Target, a carrier domain-containing protein from Alphaproteobacteria: MTDASESQLFSFLREQVAQRTKTSADQIRMDMSLSDLGLQSIDAVLVCGEVEDRFEVEVDPAEIFQHDTLGDFARSIADRMAA
Starting binder, a minibinder of 94 residues: NKIVEFIQLFSPSHFKENLKEKLDKAVDKYEEILEEVEDDEELREELKENYEEFEEAANELIKNPDDKKLERKARRALRRLKRVLRRILKRQLQ

Computed backbone of the complex, before any changes:
Amino acid sequence: MTDASESQLFSFLREQVAQRTKTSADQIRMDMSLSDLGLQSIDAVLVCGEVEDRFEVEVDPAEIFQHDTLGDFARSIADRMAA
Amino acid sequence: NKIVEFIQLFSPSHFKENLKEKLDKAVDKYEEILEEVEDDEELREELKENYEEFEEAANELIKNPDDKKLERKARRALRRLKRVLRRILKRQLQ
């Protein structure tokens, strides 16, 4: 996996989360917990779906809540892209 | 929310598990979603086409569950259907 691909994923994910939480992408840090972000199941469906479409990976909506931080979730997605 | 319930029913990680049962449960959710877009004929037709394509591909996979081509076909049909469902969901949230 290249740094460019991972950077694109993290940037895109921050944008999607910001849209759902009605905040700025600049305020979305990868060390934030999902409870800090206030994401609900509806938000998870939308965010995971957009990631799935953009990066052609399969993402279970429930998966985002199984990680301690947004960064942990993003890294799990990045690992699928490298395989 | 019926769209969220539909999408959660077909988890990619457990896609083939109890697929027949999942399809049986999905029919009622699909029909309710169709009623929610009753006044948008183009969106209704798009939803119907994608649902029927997914249902057909899933039924073929049920008959031949080890066929990787059928599994890819069903997963792609599901992804297209989910795209339509997410578009409907976004309208509901406006």

The modelled site on the target combines a greasy patch with an acidic rim. Ile42, Val45 and Leu46 lie on a helix that continues through Gly49, Glu50, Glu52 and Asp53; Glu58, Val59 and Asp60 follow in a loop, and Pro61 and Ala62 begin the next helix. The binder meets this surface with helix 1, the loop after it, and helix 4. In the starting model, its Val4, Ile7, Leu89 and Leu93 cover the greasy patch, while Arg75, Lys82, Arg83, Arg86 and Lys90 form salt bridges with the acids. Pro12, in the loop, rests against Glu58 and Asp60.

The structures are models, and so are the verdicts: each effect on binding is computed from how a structure predictor rates the interface, not measured at the bench. Each design below carries one mutation and is compared with the parent sequence, the best design so far.

## Design 1: arginine 79 to lysine

Arginine 79 to lysine ranks level with the parent sequence, which stays in place. Arg79 sits on the binder's helix 4, near the target's Glu52, Asp53 and Glu56 but without firm contact. Lys79 settles against Asp53. The positive charge is kept beside the same acids, which probably explains why so little changes.

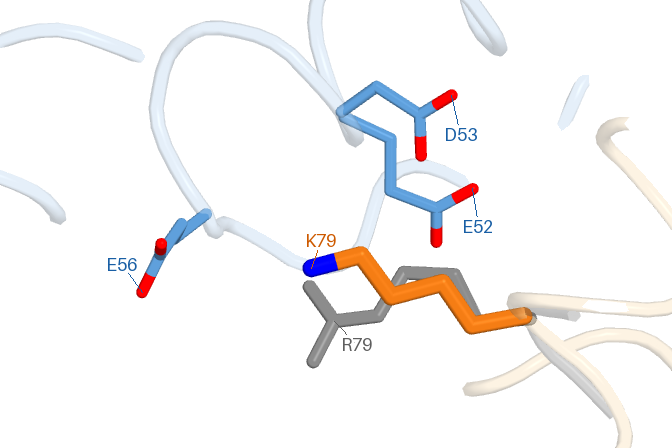
Arginine 79 to lysine near the target's Glu52, Asp53 and Glu56, with the old side chain gray, the new one orange and target residues blue. Throughout, dashed lines are the polar contacts of just the one model drawn; the description keeps to bonds found in a majority of the models.

## Design 2: lysine 90 to arginine

Predicted binding is essentially unchanged when lysine 90 becomes arginine, so the parent sequence stands. On helix 4, Lys90 lies against the target's Leu46 and forms a salt bridge with Glu50. Arg90 keeps the salt bridge but loses the Leu46 contact. The shared positive charge likely matters more here than the difference in shape.

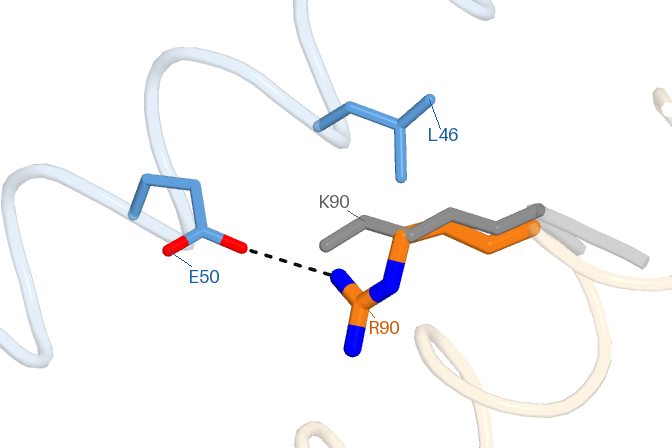
Lysine 90 to arginine, shown with the target's Leu46 and Glu50.

## Design 3: arginine 83 to lysine

This mutation makes no real difference to the ranking, and the parent sequence is kept. Arg83, also on helix 4, forms a salt bridge with the target's Asp53. Lys83 still touches Asp53, though the model no longer shows a salt bridge. A positive group remains beside the acid, which may be enough to hold the prediction steady.

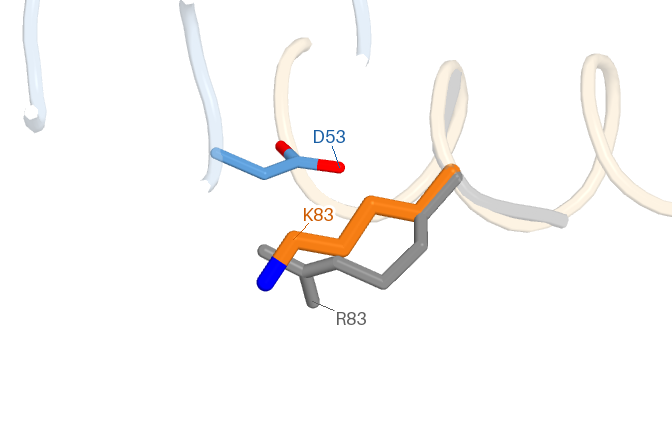
Arginine 83 to lysine beside the target's Asp53.

## Design 4: glutamine 8 to serine

Glutamine 8 to serine comes out on a par with the parent sequence, which is retained. Gln8 is on helix 1 and only grazes the target's Ser41. The shorter Ser8 makes no lasting contact at all. With so little contact to begin with, there is presumably little to lose.

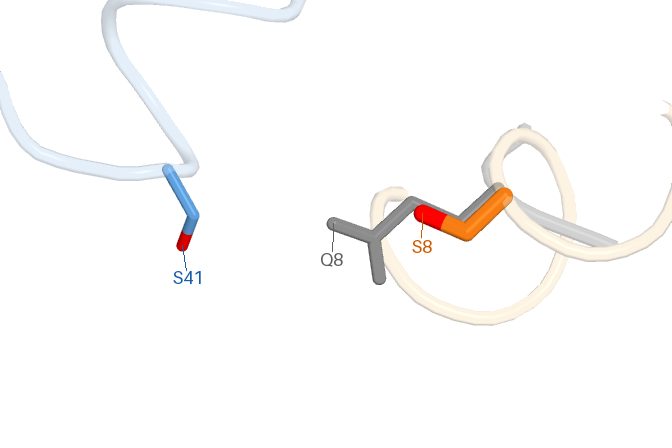
Glutamine 8 to serine near the target's Ser41.

## Design 5: glutamine 8 to arginine

At the same position, arginine also leaves the ranking about where it was, and the parent sequence does not change. Arg8 is longer and charged, yet it makes only glancing contact with the target's Ser41 and Ala62. Neither neighbor carries a charged side chain, so arginine probably finds no strong partner here.

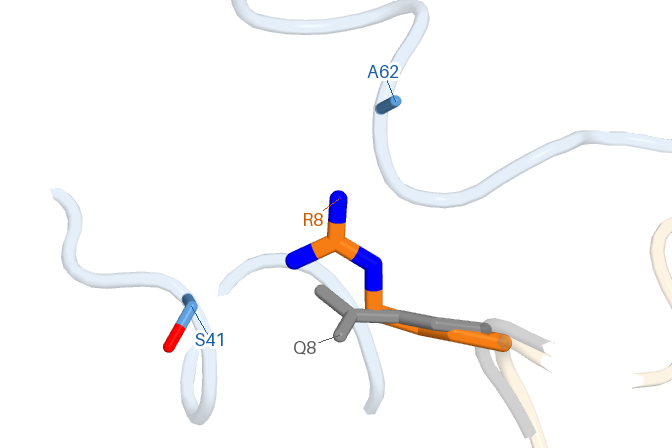
Glutamine 8 to arginine, with the target's Ser41 and Ala62.

## Design 6: arginine 75 to lysine

Arginine 75 to lysine is another near tie, and the parent sequence stays. Arg75, on helix 4, lies against the target's Glu58 and forms a salt bridge with it. Lys75 does both as well. One positive side chain appears to stand in for the other.

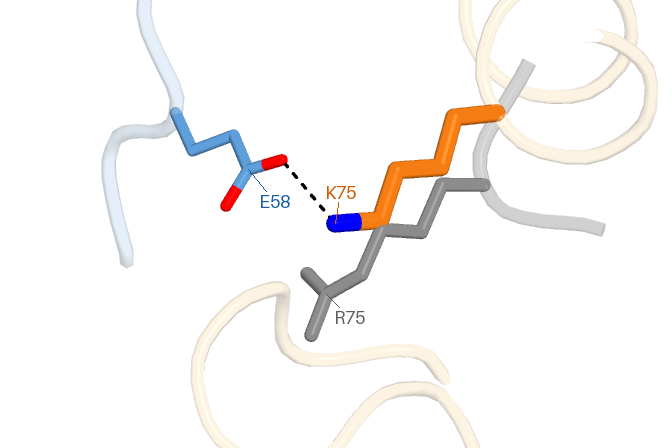
Arginine 75 to lysine at the target's Glu58.

## Design 7: proline 12 to histidine

Proline 12 to histidine is ranked about equal to the parent sequence and is not carried forward. Pro12, in the binder's loop, touches the target's Glu58 and Asp60. His12 keeps both contacts and adds a hydrogen bond from its backbone to Asp60. Next to it, Ser13 gains a hydrogen bond to Asp60 while Ser11 loses one. These exchanges may largely cancel.

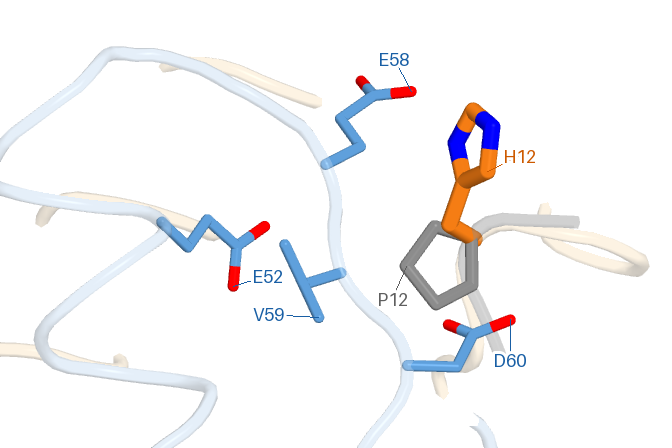
Proline 12 to histidine among the target's Glu52, Glu58, Val59 and Asp60.

## Design 8: proline 12 to tyrosine

With tyrosine at position 12, predicted binding is stronger, and this design becomes the new parent sequence. Where Pro12 reaches only the target's Glu58 and Asp60, Tyr12 also lies against Glu52 and Val59. Its side chain hydrogen-bonds to Glu52, and its backbone to Asp60. Ser13 now bonds to Asp60 in place of Ser11, and Arg79 comes to rest on Glu52. A likely reason for the gain is that tyrosine offers both a broad ring and a polar hydroxyl.

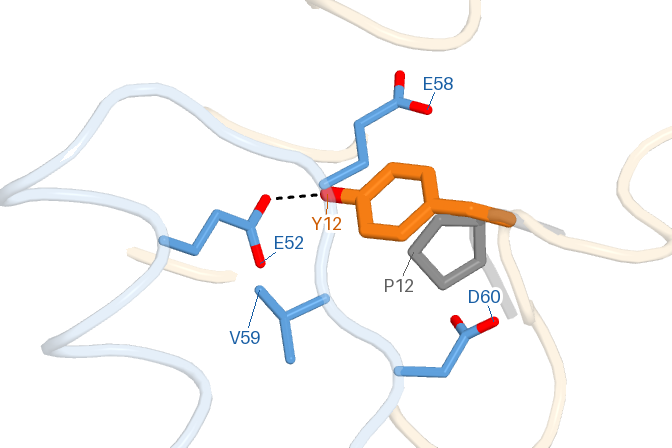
Proline 12 to tyrosine among the target's Glu52, Glu58, Val59 and Asp60.

## Design 9: tyrosine 12 to arginine

Tyrosine 12 to arginine ranks lower, and the parent sequence keeps Tyr12. Arg12 still touches the target's Glu58 and Asp60, keeps the backbone hydrogen bond to Asp60, and forms a new salt bridge with Glu63. It gives up Glu52 and Val59, however, and Ser13 and Arg79 lose their contacts with Asp60 and Glu52. Arg12 also comes close to the target's own Arg80, and that meeting of like charges may be part of the cost.

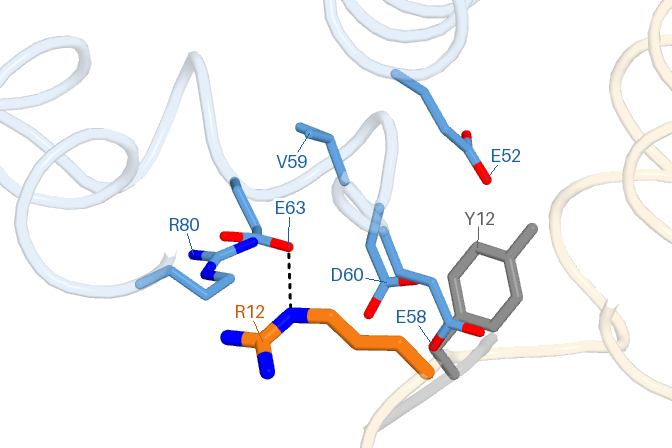
Tyrosine 12 to arginine, with the target's Glu52, Glu58, Val59, Asp60, Glu63 and Arg80.

## Design 10: leucine 93 to asparagine

Swapping leucine 93 for asparagine barely moves the prediction, and the parent sequence remains. Leu93, near the end of helix 4, lies against the target's Ile42, and Asn93 still does. Elsewhere, Leu89 gains contact with Val45 while Lys82 loses its salt bridge to Glu52. A polar side chain would not be expected to suit Ile42 as well as leucine does, and the contacts do not clearly explain why the swap is tolerated.

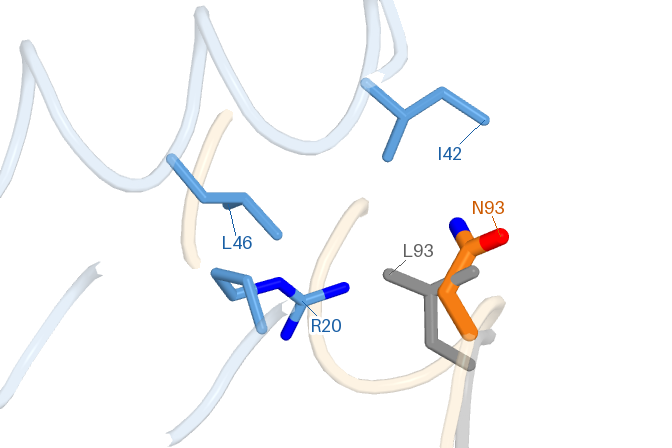
Leucine 93 to asparagine near the target's Arg20, Ile42 and Leu46.

## Design 11: valine 4 to tryptophan

Predicted binding is weaker with tryptophan at position 4, so Val4 stays in the parent sequence. Val4, on helix 1, nestles against the target's Ile42 and Val45. Trp4 holds on to Val45 and picks up Ser41, but loses Ile42, and Arg86 on helix 4 loses its own contact with Val45. Tryptophan is much larger than valine, and this part of the interface may lack room for it.

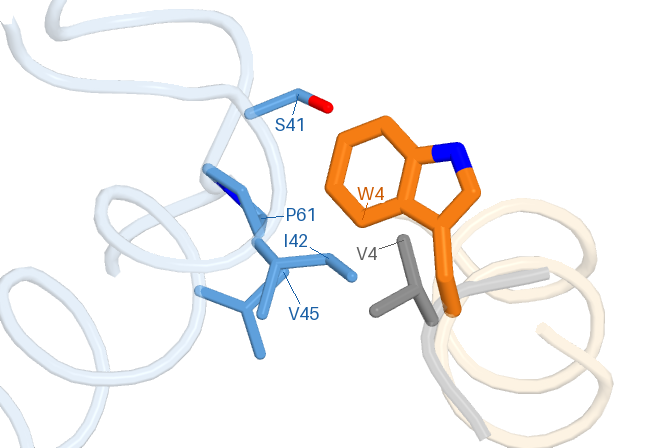
Valine 4 to tryptophan, with the target's Ser41, Ile42, Val45 and Pro61.

## Design 12: glutamine 8 to phenylalanine

Phenylalanine at position 8 ranks higher, and the design takes over as the parent sequence, now carrying both Phe8 and Tyr12. Gln8 only brushes the target's Ser41, whereas Phe8 packs against Ser41, Val45, Pro61 and Ala62. Val4 also gains contact with Ser41, while Arg86 loses Leu46. Three of the four residues Phe8 meets are nonpolar, so a large greasy ring is probably a better match than glutamine.

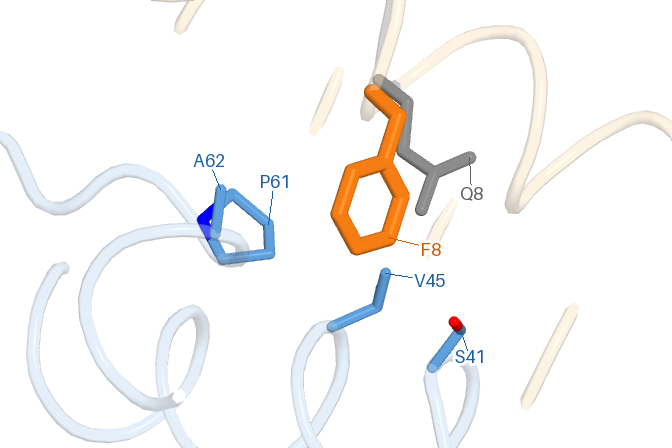
Glutamine 8 to phenylalanine against the target's Ser41, Val45, Pro61 and Ala62.

## Design 13: tyrosine 12 to proline

Returning position 12 to proline, this time alongside Phe8, lowers the ranking, and the parent sequence holds. Pro12 keeps the target's Glu58 and Asp60 but loses Glu52, Val59 and the backbone hydrogen bond to Asp60. The Ser13 bonds to Asp60 and the Arg79 contact with Glu52 go too, though Ser11 regains a bond to Asp60 and Arg86 regains Leu46. Proline's smaller, nonpolar side chain presumably cannot replace what tyrosine provides.

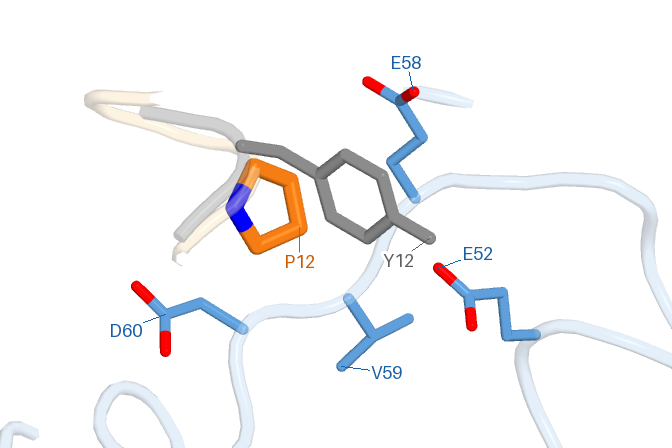
Tyrosine 12 to proline among the target's Glu52, Glu58, Val59 and Asp60.

## Design 14: arginine 86 to tryptophan

Arginine 86 to tryptophan falls far below the parent sequence, which is unchanged. In helix 4, Arg86 touches the target's Val45 and Gly49 and forms a salt bridge with Asp53. Trp86 rests on Gly49, Glu50 and Asp53, and its side chain hydrogen-bonds to the backbone of Leu46, but the salt bridge is gone. Tyr12 also loses Glu52, and Ser13 loses a hydrogen bond to Asp60. Putting an uncharged ring among acids is a plausible source of the large drop.

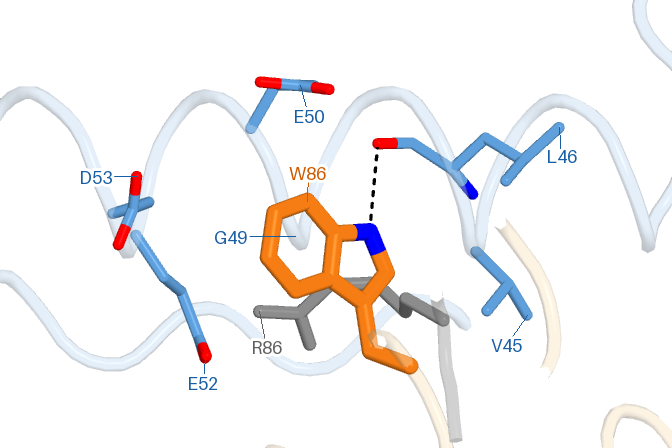
Arginine 86 to tryptophan, with the target's Val45, Leu46, Gly49, Glu50, Glu52 and Asp53.

## Design 15: tyrosine 12 to serine

Serine at position 12 gives weaker predicted binding, and Tyr12 is retained. Ser12 still touches the target's Glu58 and hydrogen-bonds to Asp60 through both backbone and side chain. Its contacts with Glu52 and Val59 disappear, as does Arg79's with Glu52. Serine has a hydroxyl but no ring, so the lost bulk is a likely cause.

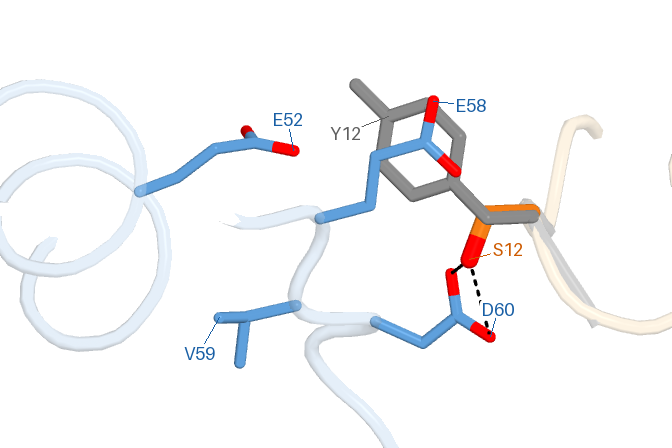
Tyrosine 12 to serine among the target's Glu52, Glu58, Val59 and Asp60.

## Design 16: asparagine 1 to proline

Asparagine 1 to proline is indistinguishable in rank from the parent sequence, which is kept. Asn1, at the very start of the chain, only skims the target's Ile42, and Pro1 makes no steady contact. The position probably sits too far out to contribute much.

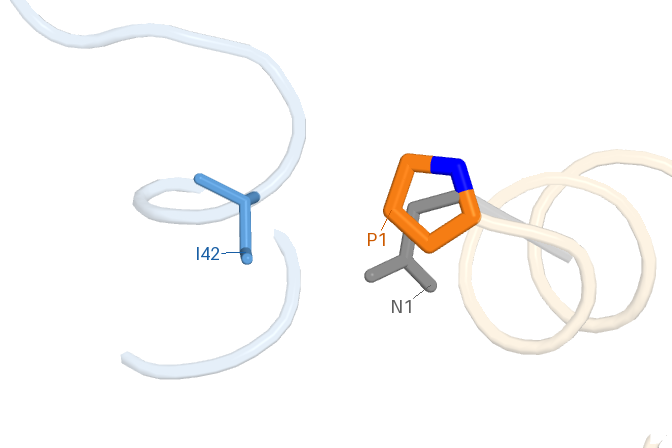
Asparagine 1 to proline near the target's Ile42.

## The final sequence

The best design overall is the parent sequence set by design 12. It differs from the start by glutamine 8 to phenylalanine and proline 12 to tyrosine, and it ranks far higher than the start.

Final binder: NKIVEFIFLFSYSHFKENLKEKLDKAVDKYEEILEEVEDDEELREELKENYEEFEEAANELIKNPDDKKLERKARRALRRLKRVLRRILKRQLQ

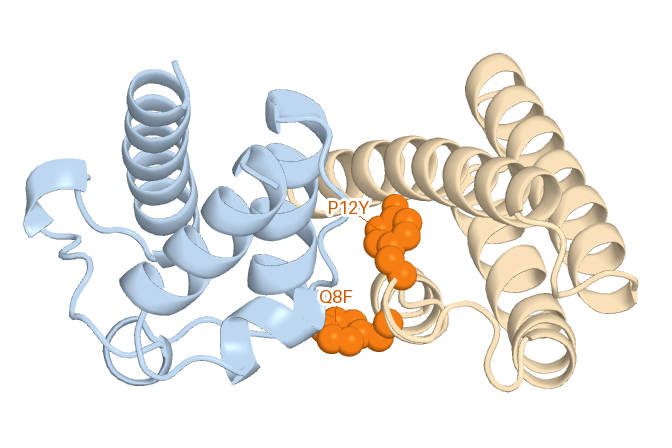
The whole final complex, with the target pale blue, the binder pale orange and the side chains that differ from the start as orange spheres.

## What this target wants from a binder

The predictions favor a binder that matches greasy to greasy and positive to acidic. Position 12 wants tyrosine, which reaches Glu52, Glu58, Val59 and Asp60 together. Proline ranks below it with either residue at position 8, and arginine and serine also fall short; histidine, compared only with proline, brings no gain. Position 8 wants a large nonpolar ring against Val45, Pro61 and Ala62, since serine and arginine do no better than glutamine.

Position 4 favors compact valine over tryptophan. Position 86 favors arginine, next to Asp53, and tryptophan there is the costliest change tried, though no other replacement is tested. At positions 75, 79, 83 and 90, lysine and arginine seem interchangeable beside the acids, at least in the starting sequence. Positions 1 and 93 tolerate the single change tried at each.

What to avoid, then, is bulk at position 4, loss of arginine at position 86, and a small or positively charged side chain in place of Tyr12. An aromatic ring helps only where its surroundings suit it. All of this remains a computed picture, and whether any of these designs truly binds is unknown.